# Fitting a nanobody to the helical face of a RelE/ParE toxin

The nanobody studied here covers a helical surface where hydrophobic side chains lie between charged ones. That surface belongs to a RelE/ParE family toxin from a type II toxin-antitoxin system of Sphingomonadaceae. All structures and binding outcomes here are computed, not measured.

Target sequence: MRRVVWSERARADYLAAIRYFADDDPDAAERVGRAIHRTGEQLGEFSTGHPGRIIGTYEKSVQRFPYIIAYTLADNGRTVAILRVIHTSRDWREDESPG

Starting nanobody: QVQLQESGGGLVQAGGSLTLSCAVSGLSGKGSAMGWFRQAPGKEREFVAAISLTSGSTYYTDSVKGRFTISRDNAKNTVFLQMNSLKPEDTAVYYCAATYGYFPEPSTSDPDYIYWGQGTQVTVSS

The predicted pose of the binder on its target:
């Protein structure tokens, strides 16, 4: 079983996902908070994500919510380092724009 | 809408006691934690105490350990802060806060809390 570590950026992303629902739909806020956390922690048992759009990362979709957890494997595969929690309808780019 | 309402603040002499209450409405499920923060004039808001709503574990900043006790009433969805042996340094606006964020332990960090009350003033005279 791998240790799962959430970066400061990933922690902020996670809270932002919860805040998105927090005012209008507290039920959804609770469920998304639980779903993202569970998805990230389960990567410690099995890294079931696929190679991410950014070289050196992996991605795992959060079921029933439009979020992806971006992570890497560190310490010779003994640590899952969660780097970002990304909303799937929000554009993201490989590294940087061509311009 | 989730609302947090603090009450119980006021003026008290040093060595005295106060009980703060935080009534919560509109919070779906239990949430993961509730806490109390305080802000003295000219200072940043600081953590005071937190309680896990899933396990009941409690956490305190060092300056209040042994003097303050956080507790909850599951039936009324209310969290309390019993403040004993109050000092002038405890003078601040006290805020109740709640979160749905799941973390390895109940968070003592201000940014981890989603919902906030408007605060209640506690003034401890020397």
């Amino acid at each position: 079983m791998r240790r799962v570590v959430w970066s400061e950026r990933a922690r902020a992303d996670y809270l932002a996902a919860i805040r998105y629902f927090a005012d209008d739909d507290p039920d959804a806020a609770e469920r998304v908070g639980r779903a993202i956390h569970r998805t990230g922690e389960q990567l410690g048992e099995f890294s079931t994500g696929h190679p991410g759009r950014i070289i050196g990362t992996y991605e795992k979709s959060v079921q029933r919510f439009p979020y992806i957890i971006a992570y890497t494997l560190a310490d010779n595969g003994r640590t899952v380092a969660i780097l970002r929690v990304i909303h799937t309808s929000r554009d993201w780019r490989e590294d940087e724009s061509p311009g | 809408q989730v609302q947090l309402q603090e009450s119980g603040g006021g003026l008290v002499q040093a060595g005295g006691s106060l009980t703060l209450s935080c009534a919560v409405s509109g919070l779906s499920g239990k949430g993961s934690a509730m806490g109390w923060f305080r802000q003295a004039p000219g200072k940043e808001r600081e953590f005071v105490a937190a309680i896990s709503l899933t396990s009941g574990s409690t956490y305190y900043t060092d300056s209040v350990k042994g003097r303050f006790t956080i507790s909850r009433d599951n039936a009324k969805n209310t969290v309390f802060l019993q403040m004993n042996s109050l000092k002038p340094e405890d003078t601040a606006v006290y805020y109740c806060a709640a979160t749905y964020g799941y973390f390895p332990e109940p968070s003592t960090s201000d940014p981890d809390y989603i919902y906030w009350g408007q605060g209640t003033q506690v003034t401890v005279s020397s």

Numbering is sequential along each chain, not by an antibody scheme. Residues belong to the nanobody unless labelled as the target's.

The third binding loop, CDR3, supplies most of the starting interface. Y100, Y102, F103, I114 and Y115 lie against the helices, while D112 pairs with target R11. In the first loop, CDR1, S28 reaches target D27. Each design modifies the best design so far, and its substitutions carry forward only if predicted binding improves.

## Design 1

Problem: Is the S28F, D112E variant predicted to lose affinity?

Solution: Yes, predicted affinity drops. S28 originally hydrogen-bonds to target D27, and D112 forms a salt bridge with target R11. The variant has no reliable pose. Phenylalanine lacks serine's hydroxyl and glutamate holds its charge farther out, so either polar contact could suffer.

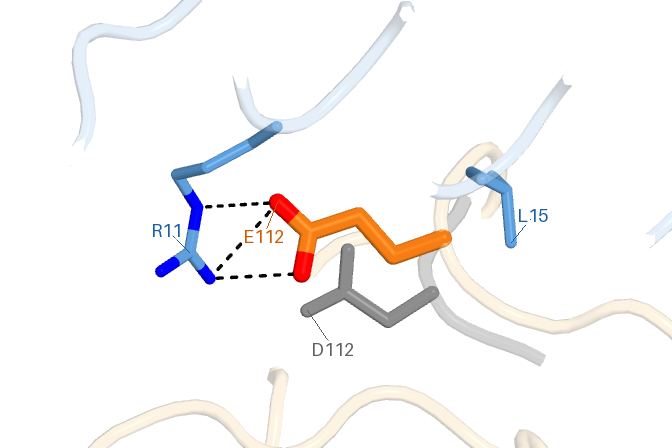
D112E beside target R11 and L15, with the old side chain gray, the new one orange and target residues blue. Here and below, any dashes link polar atoms that lie close in one sampled model; the description keeps to bonds found in a majority of the models.

## Design 2

Problem: With S107L and Y115V, is predicted binding stronger or weaker?

Solution: Weaker. S107 only grazes target R11, but Y115 rests on target A22 and hydrogen-bonds to its backbone. Valine has neither tyrosine's reach nor its hydroxyl, which may explain why the variant cannot be placed confidently.

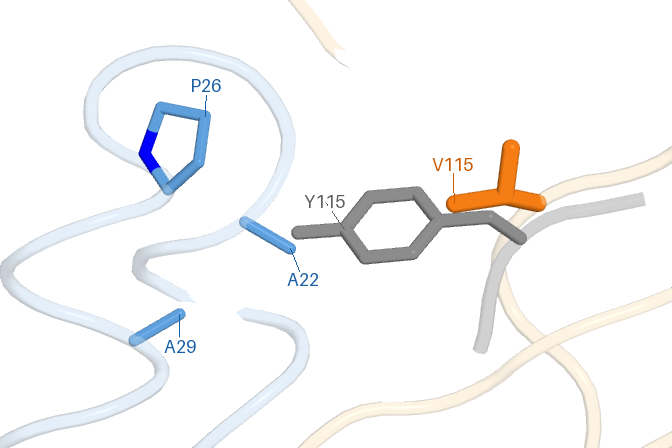
Y115V near target A22, P26 and A29.

## Design 3

Problem: Is the Y113Q, I114V variant expected to outperform the best design so far?

Solution: No, it underperforms in the prediction. Y113 bonds to target R19 through its backbone, which glutamine could also do. Valine, however, trims the side chain with which I114 covers target I18 and R19. Poorer packing is plausible, but the new pose is too uncertain to tell.

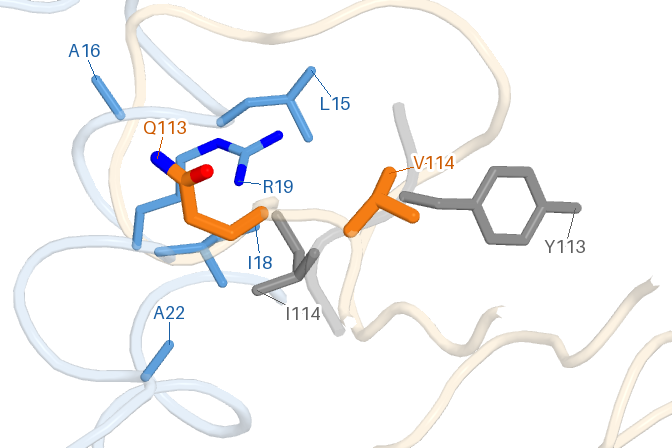
Y113Q and I114V overlaid on the earlier pose, with target L15, A16, I18, R19 and A22.

## Design 4

Problem: Determine whether predicted binding rises after Y102S and D112N.

Solution: No, it falls. Serine removes the ring that lies across target G33, R34 and H37, while asparagine removes the charge facing target R11. Either loss could account for the absence of a dependable pose.

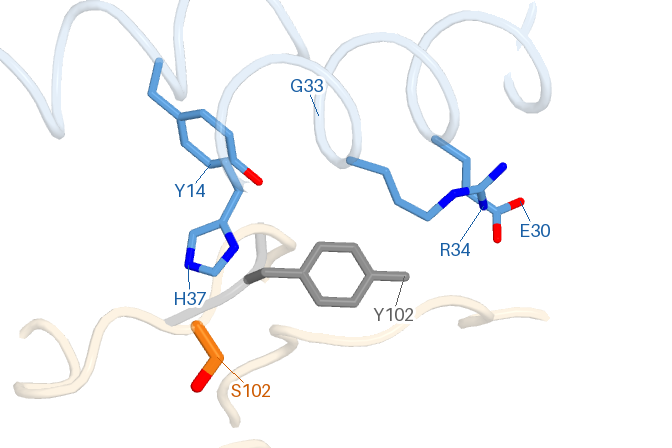
Y102S with target Y14, E30, G33, R34 and H37.

## Design 5

Problem: Does the F103I, D112W variant lose modelled affinity?

Solution: Yes, modelled affinity declines, and no clear binding arrangement emerges. Isoleucine may fit less well than F103 against target R11, Y14 and L15. Tryptophan adds bulk at the same patch and cannot replace aspartate's salt bridge.

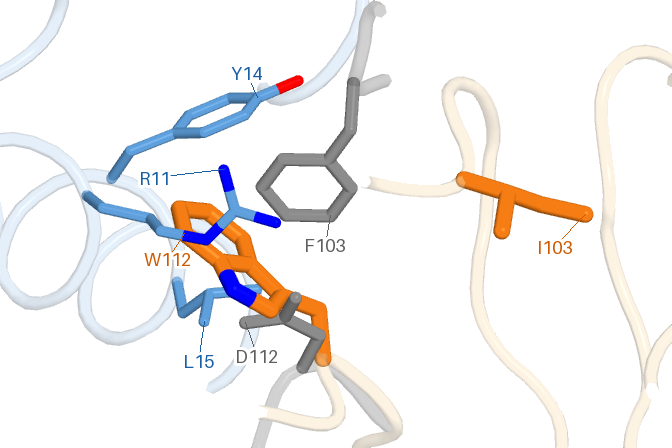
F103I and D112W laid onto the earlier pose, beside target R11, Y14 and L15.

## Design 6

Problem: Pick the word for predicted binding after Y100R and G101I: stronger or weaker?

Solution: Weaker. Y100 lies against target I18, A29 and E30, and G101 brushes target Y14 and I18. Arginine brings charge to a partly hydrophobic patch, and isoleucine restricts the backbone. Both are possible costs, though the variant's placement is unresolved.

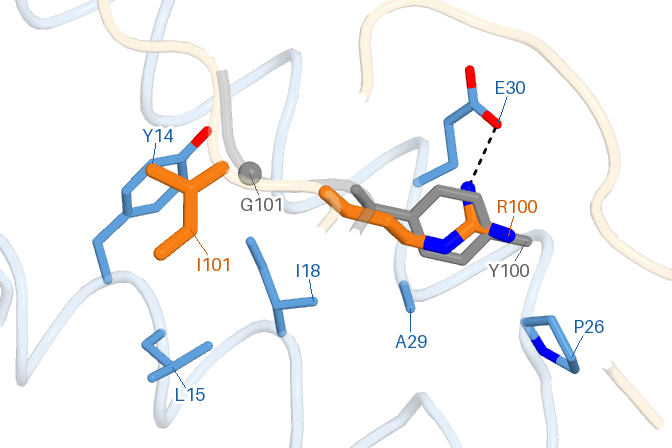
Y100R and G101I among target Y14, L15, I18, P26, A29 and E30.

## Design 7

Problem: Does the Y100L, S109R variant outperform the best design so far in computed binding?

Solution: Yes, by a wide margin. Leucine keeps tyrosine's contacts with target I18, A29 and E30, perhaps fitting them more comfortably. S109 has no consistent partner, whereas R109 forms a salt bridge with target E8, despite lying near the positive target R11. Their contributions cannot be separated, and both substitutions carry forward.

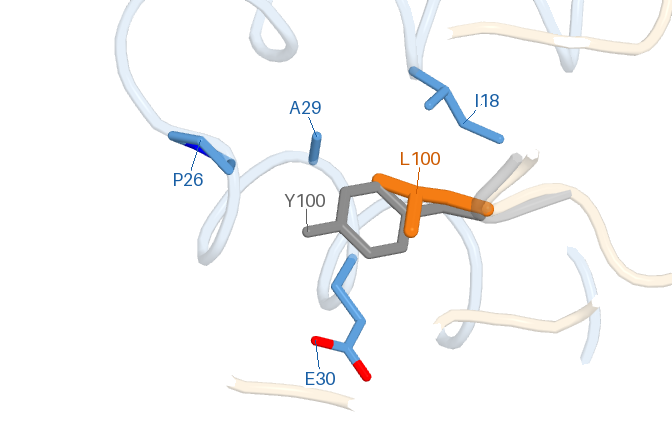
Y100L beside target I18, P26, A29 and E30.

## Design 8

Problem: Determine whether modelled binding rises after L100I and Y115L.

Solution: No, it falls sharply, leaving no trustworthy pose. Isoleucine branches closer to the backbone than leucine and may sit differently against target I18, A29 and E30. L115 cannot make tyrosine's side-chain hydrogen bond to target A22. Hydrophobicity alone seems insufficient for this pair of positions.

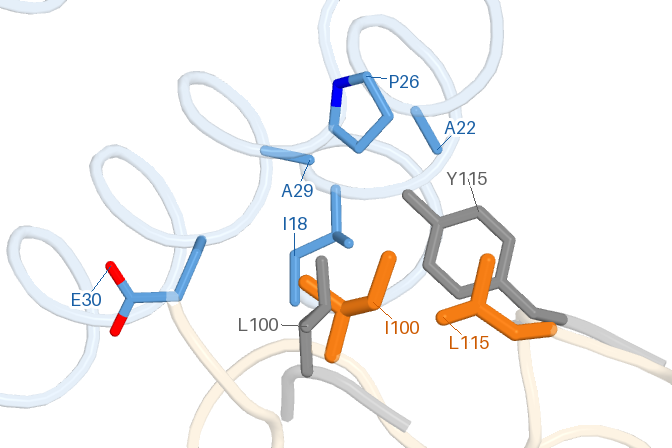
L100I and Y115L with target I18, A22, P26, A29 and E30.

## Design 9

Problem: Is the D112A, Y115G variant expected to lose affinity?

Solution: Yes, a large loss is predicted. The substitutions remove both the carboxylate paired with target R11 and the ring resting on target A22. Losing two separate anchors together may be why the nanobody has no well-defined position.

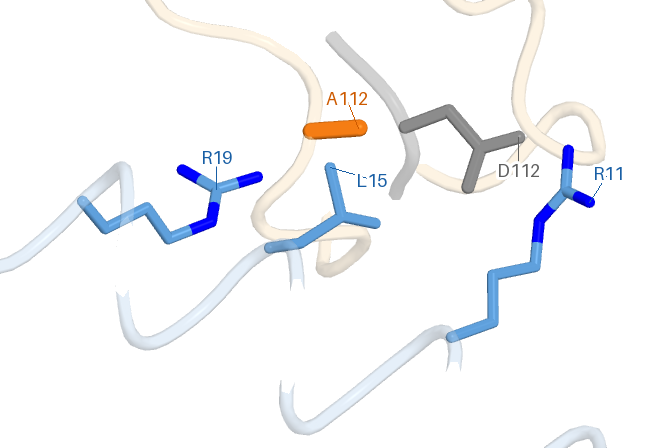
D112A superimposed on the earlier pose, with target R11, L15 and R19.

## Design 10

Problem: Do S28G and G101I make computed binding stronger or weaker?

Solution: Weaker. G28 loses serine's hydrogen bond to target D27, while I101 presses against target Y14, L15 and I18, where glycine makes little contact. K30 gains a salt bridge to target D27, and Y102 gains hydrogen bonds to target E30 and H37. However, F103 and D112 both lose contact with target L15, suggesting that isoleucine gains room at its neighbours' expense.

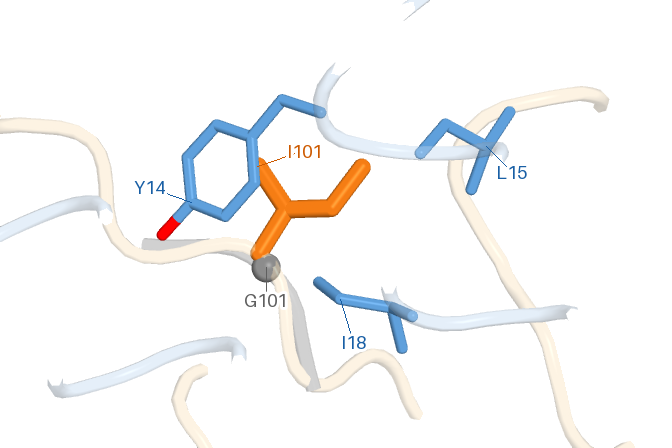
G101I against target Y14, L15 and I18.

## Design 11

Problem: Is the R109Y, Y115D variant predicted to bind better than the best design so far?

Solution: No, it underperforms badly, and its pose is uncertain. Neutral tyrosine cannot keep arginine's salt bridge to target E8. Aspartate replaces the ring on target A22 with a short, charged group that probably suits alanine poorly.

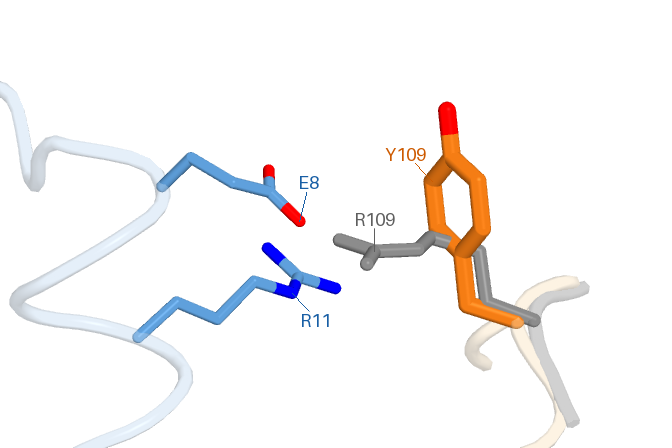
R109Y laid onto the earlier pose, near target E8 and R11.

## Design 12

Problem: Determine whether expected binding rises after Y113L and I114S.

Solution: No, it drops steeply, with no convincing pose. Leucine could in principle retain the backbone bond from position 113 to target R19. Small, polar serine is a poor substitute for I114 against target I18 and R19, although a change in loop shape from Y113L remains possible.

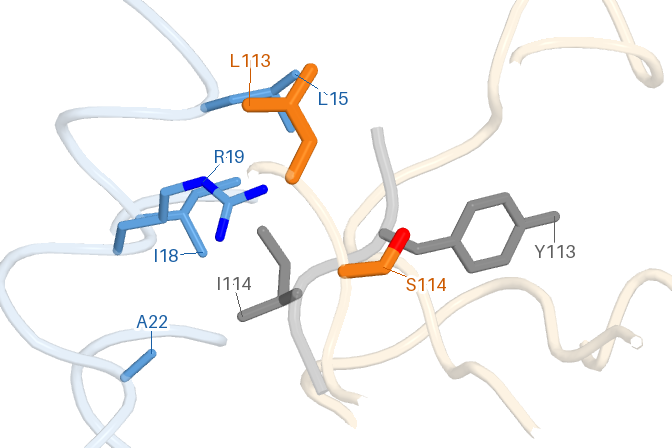
Y113L and I114S overlaid on the earlier pose, with target L15, I18, R19 and A22.

## Design 13

Problem: Does the G26A, L100Y variant lose predicted affinity?

Solution: Yes, a great deal, and it cannot be docked reliably. Tyrosine returns to the position facing target I18, A29 and E30 while R109 remains, hinting that leucine matters in Design 7. Yet G26, which only skims target P26, may supply flexibility that alanine lacks.

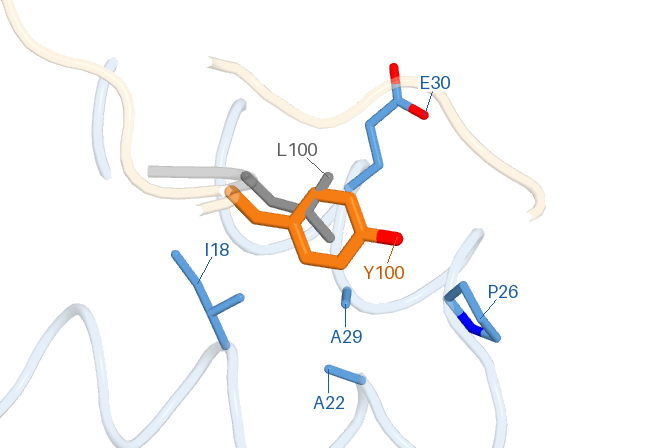
L100Y among target I18, A22, P26, A29 and E30.

## Design 14

Problem: Choose the word for modelled binding after G101A and P111K: stronger or weaker?

Solution: Much stronger. Alanine's methyl group settles against target Y14, which glycine hardly reaches. Nearby, Y102 gains packing against target G33, and F103 against target Y14. K111 keeps proline's backbone hydrogen bond to target R19 while adding positive charge. A snugger loop may explain the gain, but neither substitution is tested alone. Both carry forward.

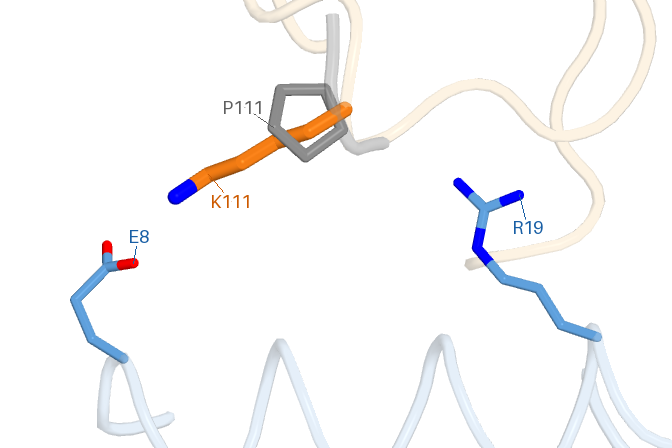
P111K with target E8 and R19.

## Design 15

Problem: Does the R109K, Y113E variant outperform the best design so far in predicted binding?

Solution: No, it does far worse and has no credible pose. Lysine stays positive but may not reach target E8 as arginine does. Y113 meets target R19 through its backbone, so its contacts do not explain any cost of glutamate.

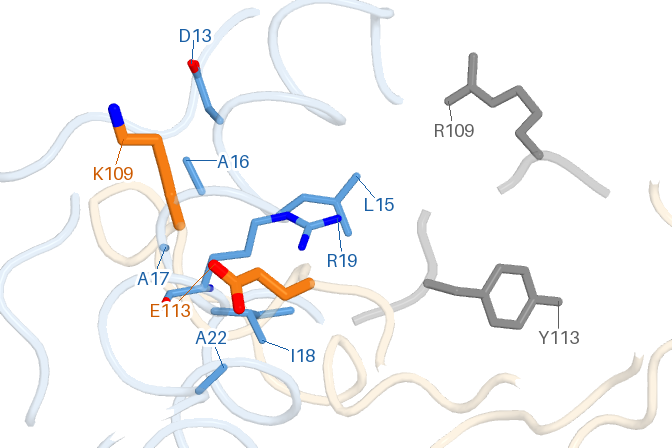
R109K and Y113E superimposed on the earlier pose, with target residues including L15, I18, R19 and A22.

## Design 16

Problem: Determine whether computed binding rises after G26S and L27F.

Solution: No, it falls. S26 loses glycine's faint contact with target P26, while F27 rests on that proline just as leucine does. The larger ring finds no new partner, and these small differences do not clearly explain the decline.

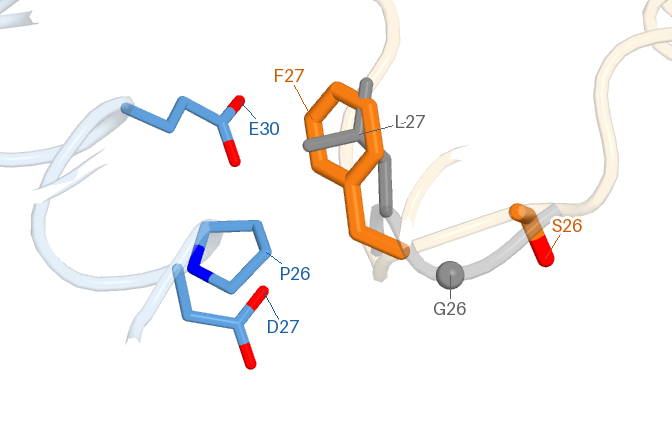
G26S and L27F near target P26, D27 and E30.

## Design 17

Problem: Is the A101F, Y102Q variant predicted to lose affinity?

Solution: Yes, the predicted loss is large. F101 reaches beyond target Y14 to L15 and I18, and F103 gains target W6. Q102 keeps the backbone bond to target Y14, adds one to target H37 and still lies against target R34 and H37, but loses target G33. Crowding at 101 or the missing ring at 102 may outweigh the added contacts.

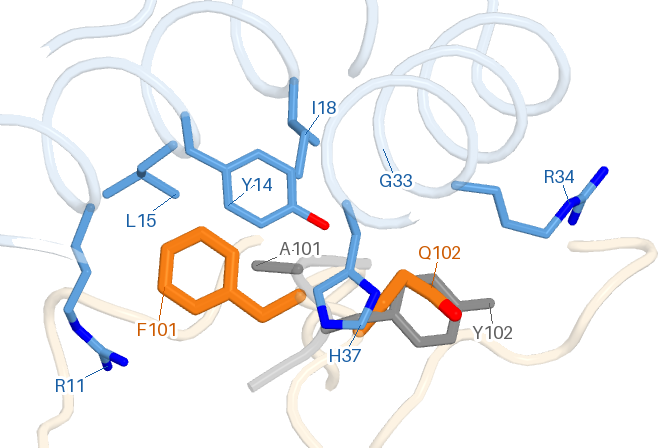
A101F and Y102Q with target R11, Y14, L15, I18, G33, R34 and H37.

## Design 18

Problem: With K30S and G31P, is expected binding stronger or weaker?

Solution: Stronger. K30 and G31 only brush target E30. S30 now hydrogen-bonds to it through the backbone, while P31 has no lasting target contact. Proline may stiffen CDR1 in a shape that presents this bond, though serine could also be responsible. Both substitutions are kept.

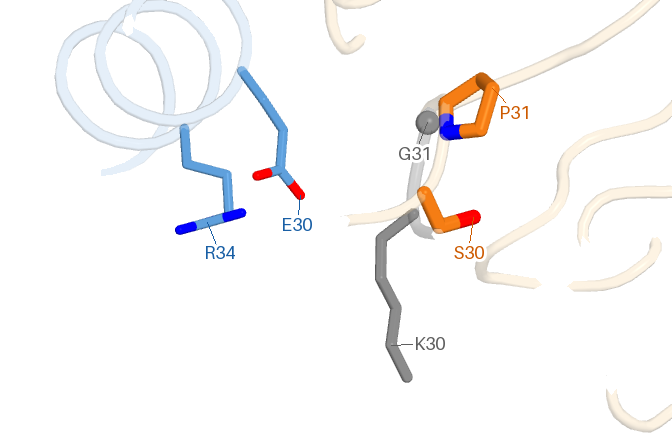
K30S and G31P beside target E30 and R34.

## What this target wants

Design 18 is the best overall, with predicted binding far better than the start. It carries K30S, G31P, Y100L, G101A, S109R and P111K.

Final nanobody: QVQLQESGGGLVQAGGSLTLSCAVSGLSGSPSAMGWFRQAPGKEREFVAAISLTSGSTYYTDSVKGRFTISRDNAKNTVFLQMNSLKPEDTAVYYCAATLAYFPEPSTRDKDYIYWGQGTQVTVSS

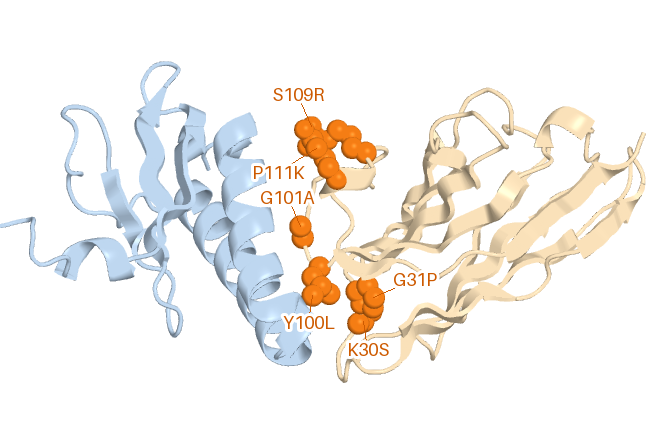
The final complex, with the target pale blue, the nanobody pale orange and side chains that differ from the start as orange spheres.

Because substitutions come in pairs, preferences at single positions are inferences. The predictions favor a closely fitted hydrophobic centre in CDR3: leucine at 100 against target I18, A29 and E30, small alanine at 101 against target Y14, and isoleucine at 114 against target I18 and R19. They also favor keeping the rings of Y102 over target G33, R34 and H37, F103 over target R11, Y14 and L15, and Y115 on target A22.

Around this centre, they favor complementary charges. D112 pairs with target R11, and in the final model both R109 and K111 pair with target E8. The backbones of K111 and Y113 hold target R19. In CDR1, L27 covers target P26, while S28 and S30 hydrogen-bond to target D27 and E30.

The predictions argue against bulk at 101, replacing G26 or Y113, shrinking Y102, I114 or Y115, and disturbing the charged pairs. Extra contacts alone are a poor guide, since this surface appears to favor side chains that fit without displacing their neighbours.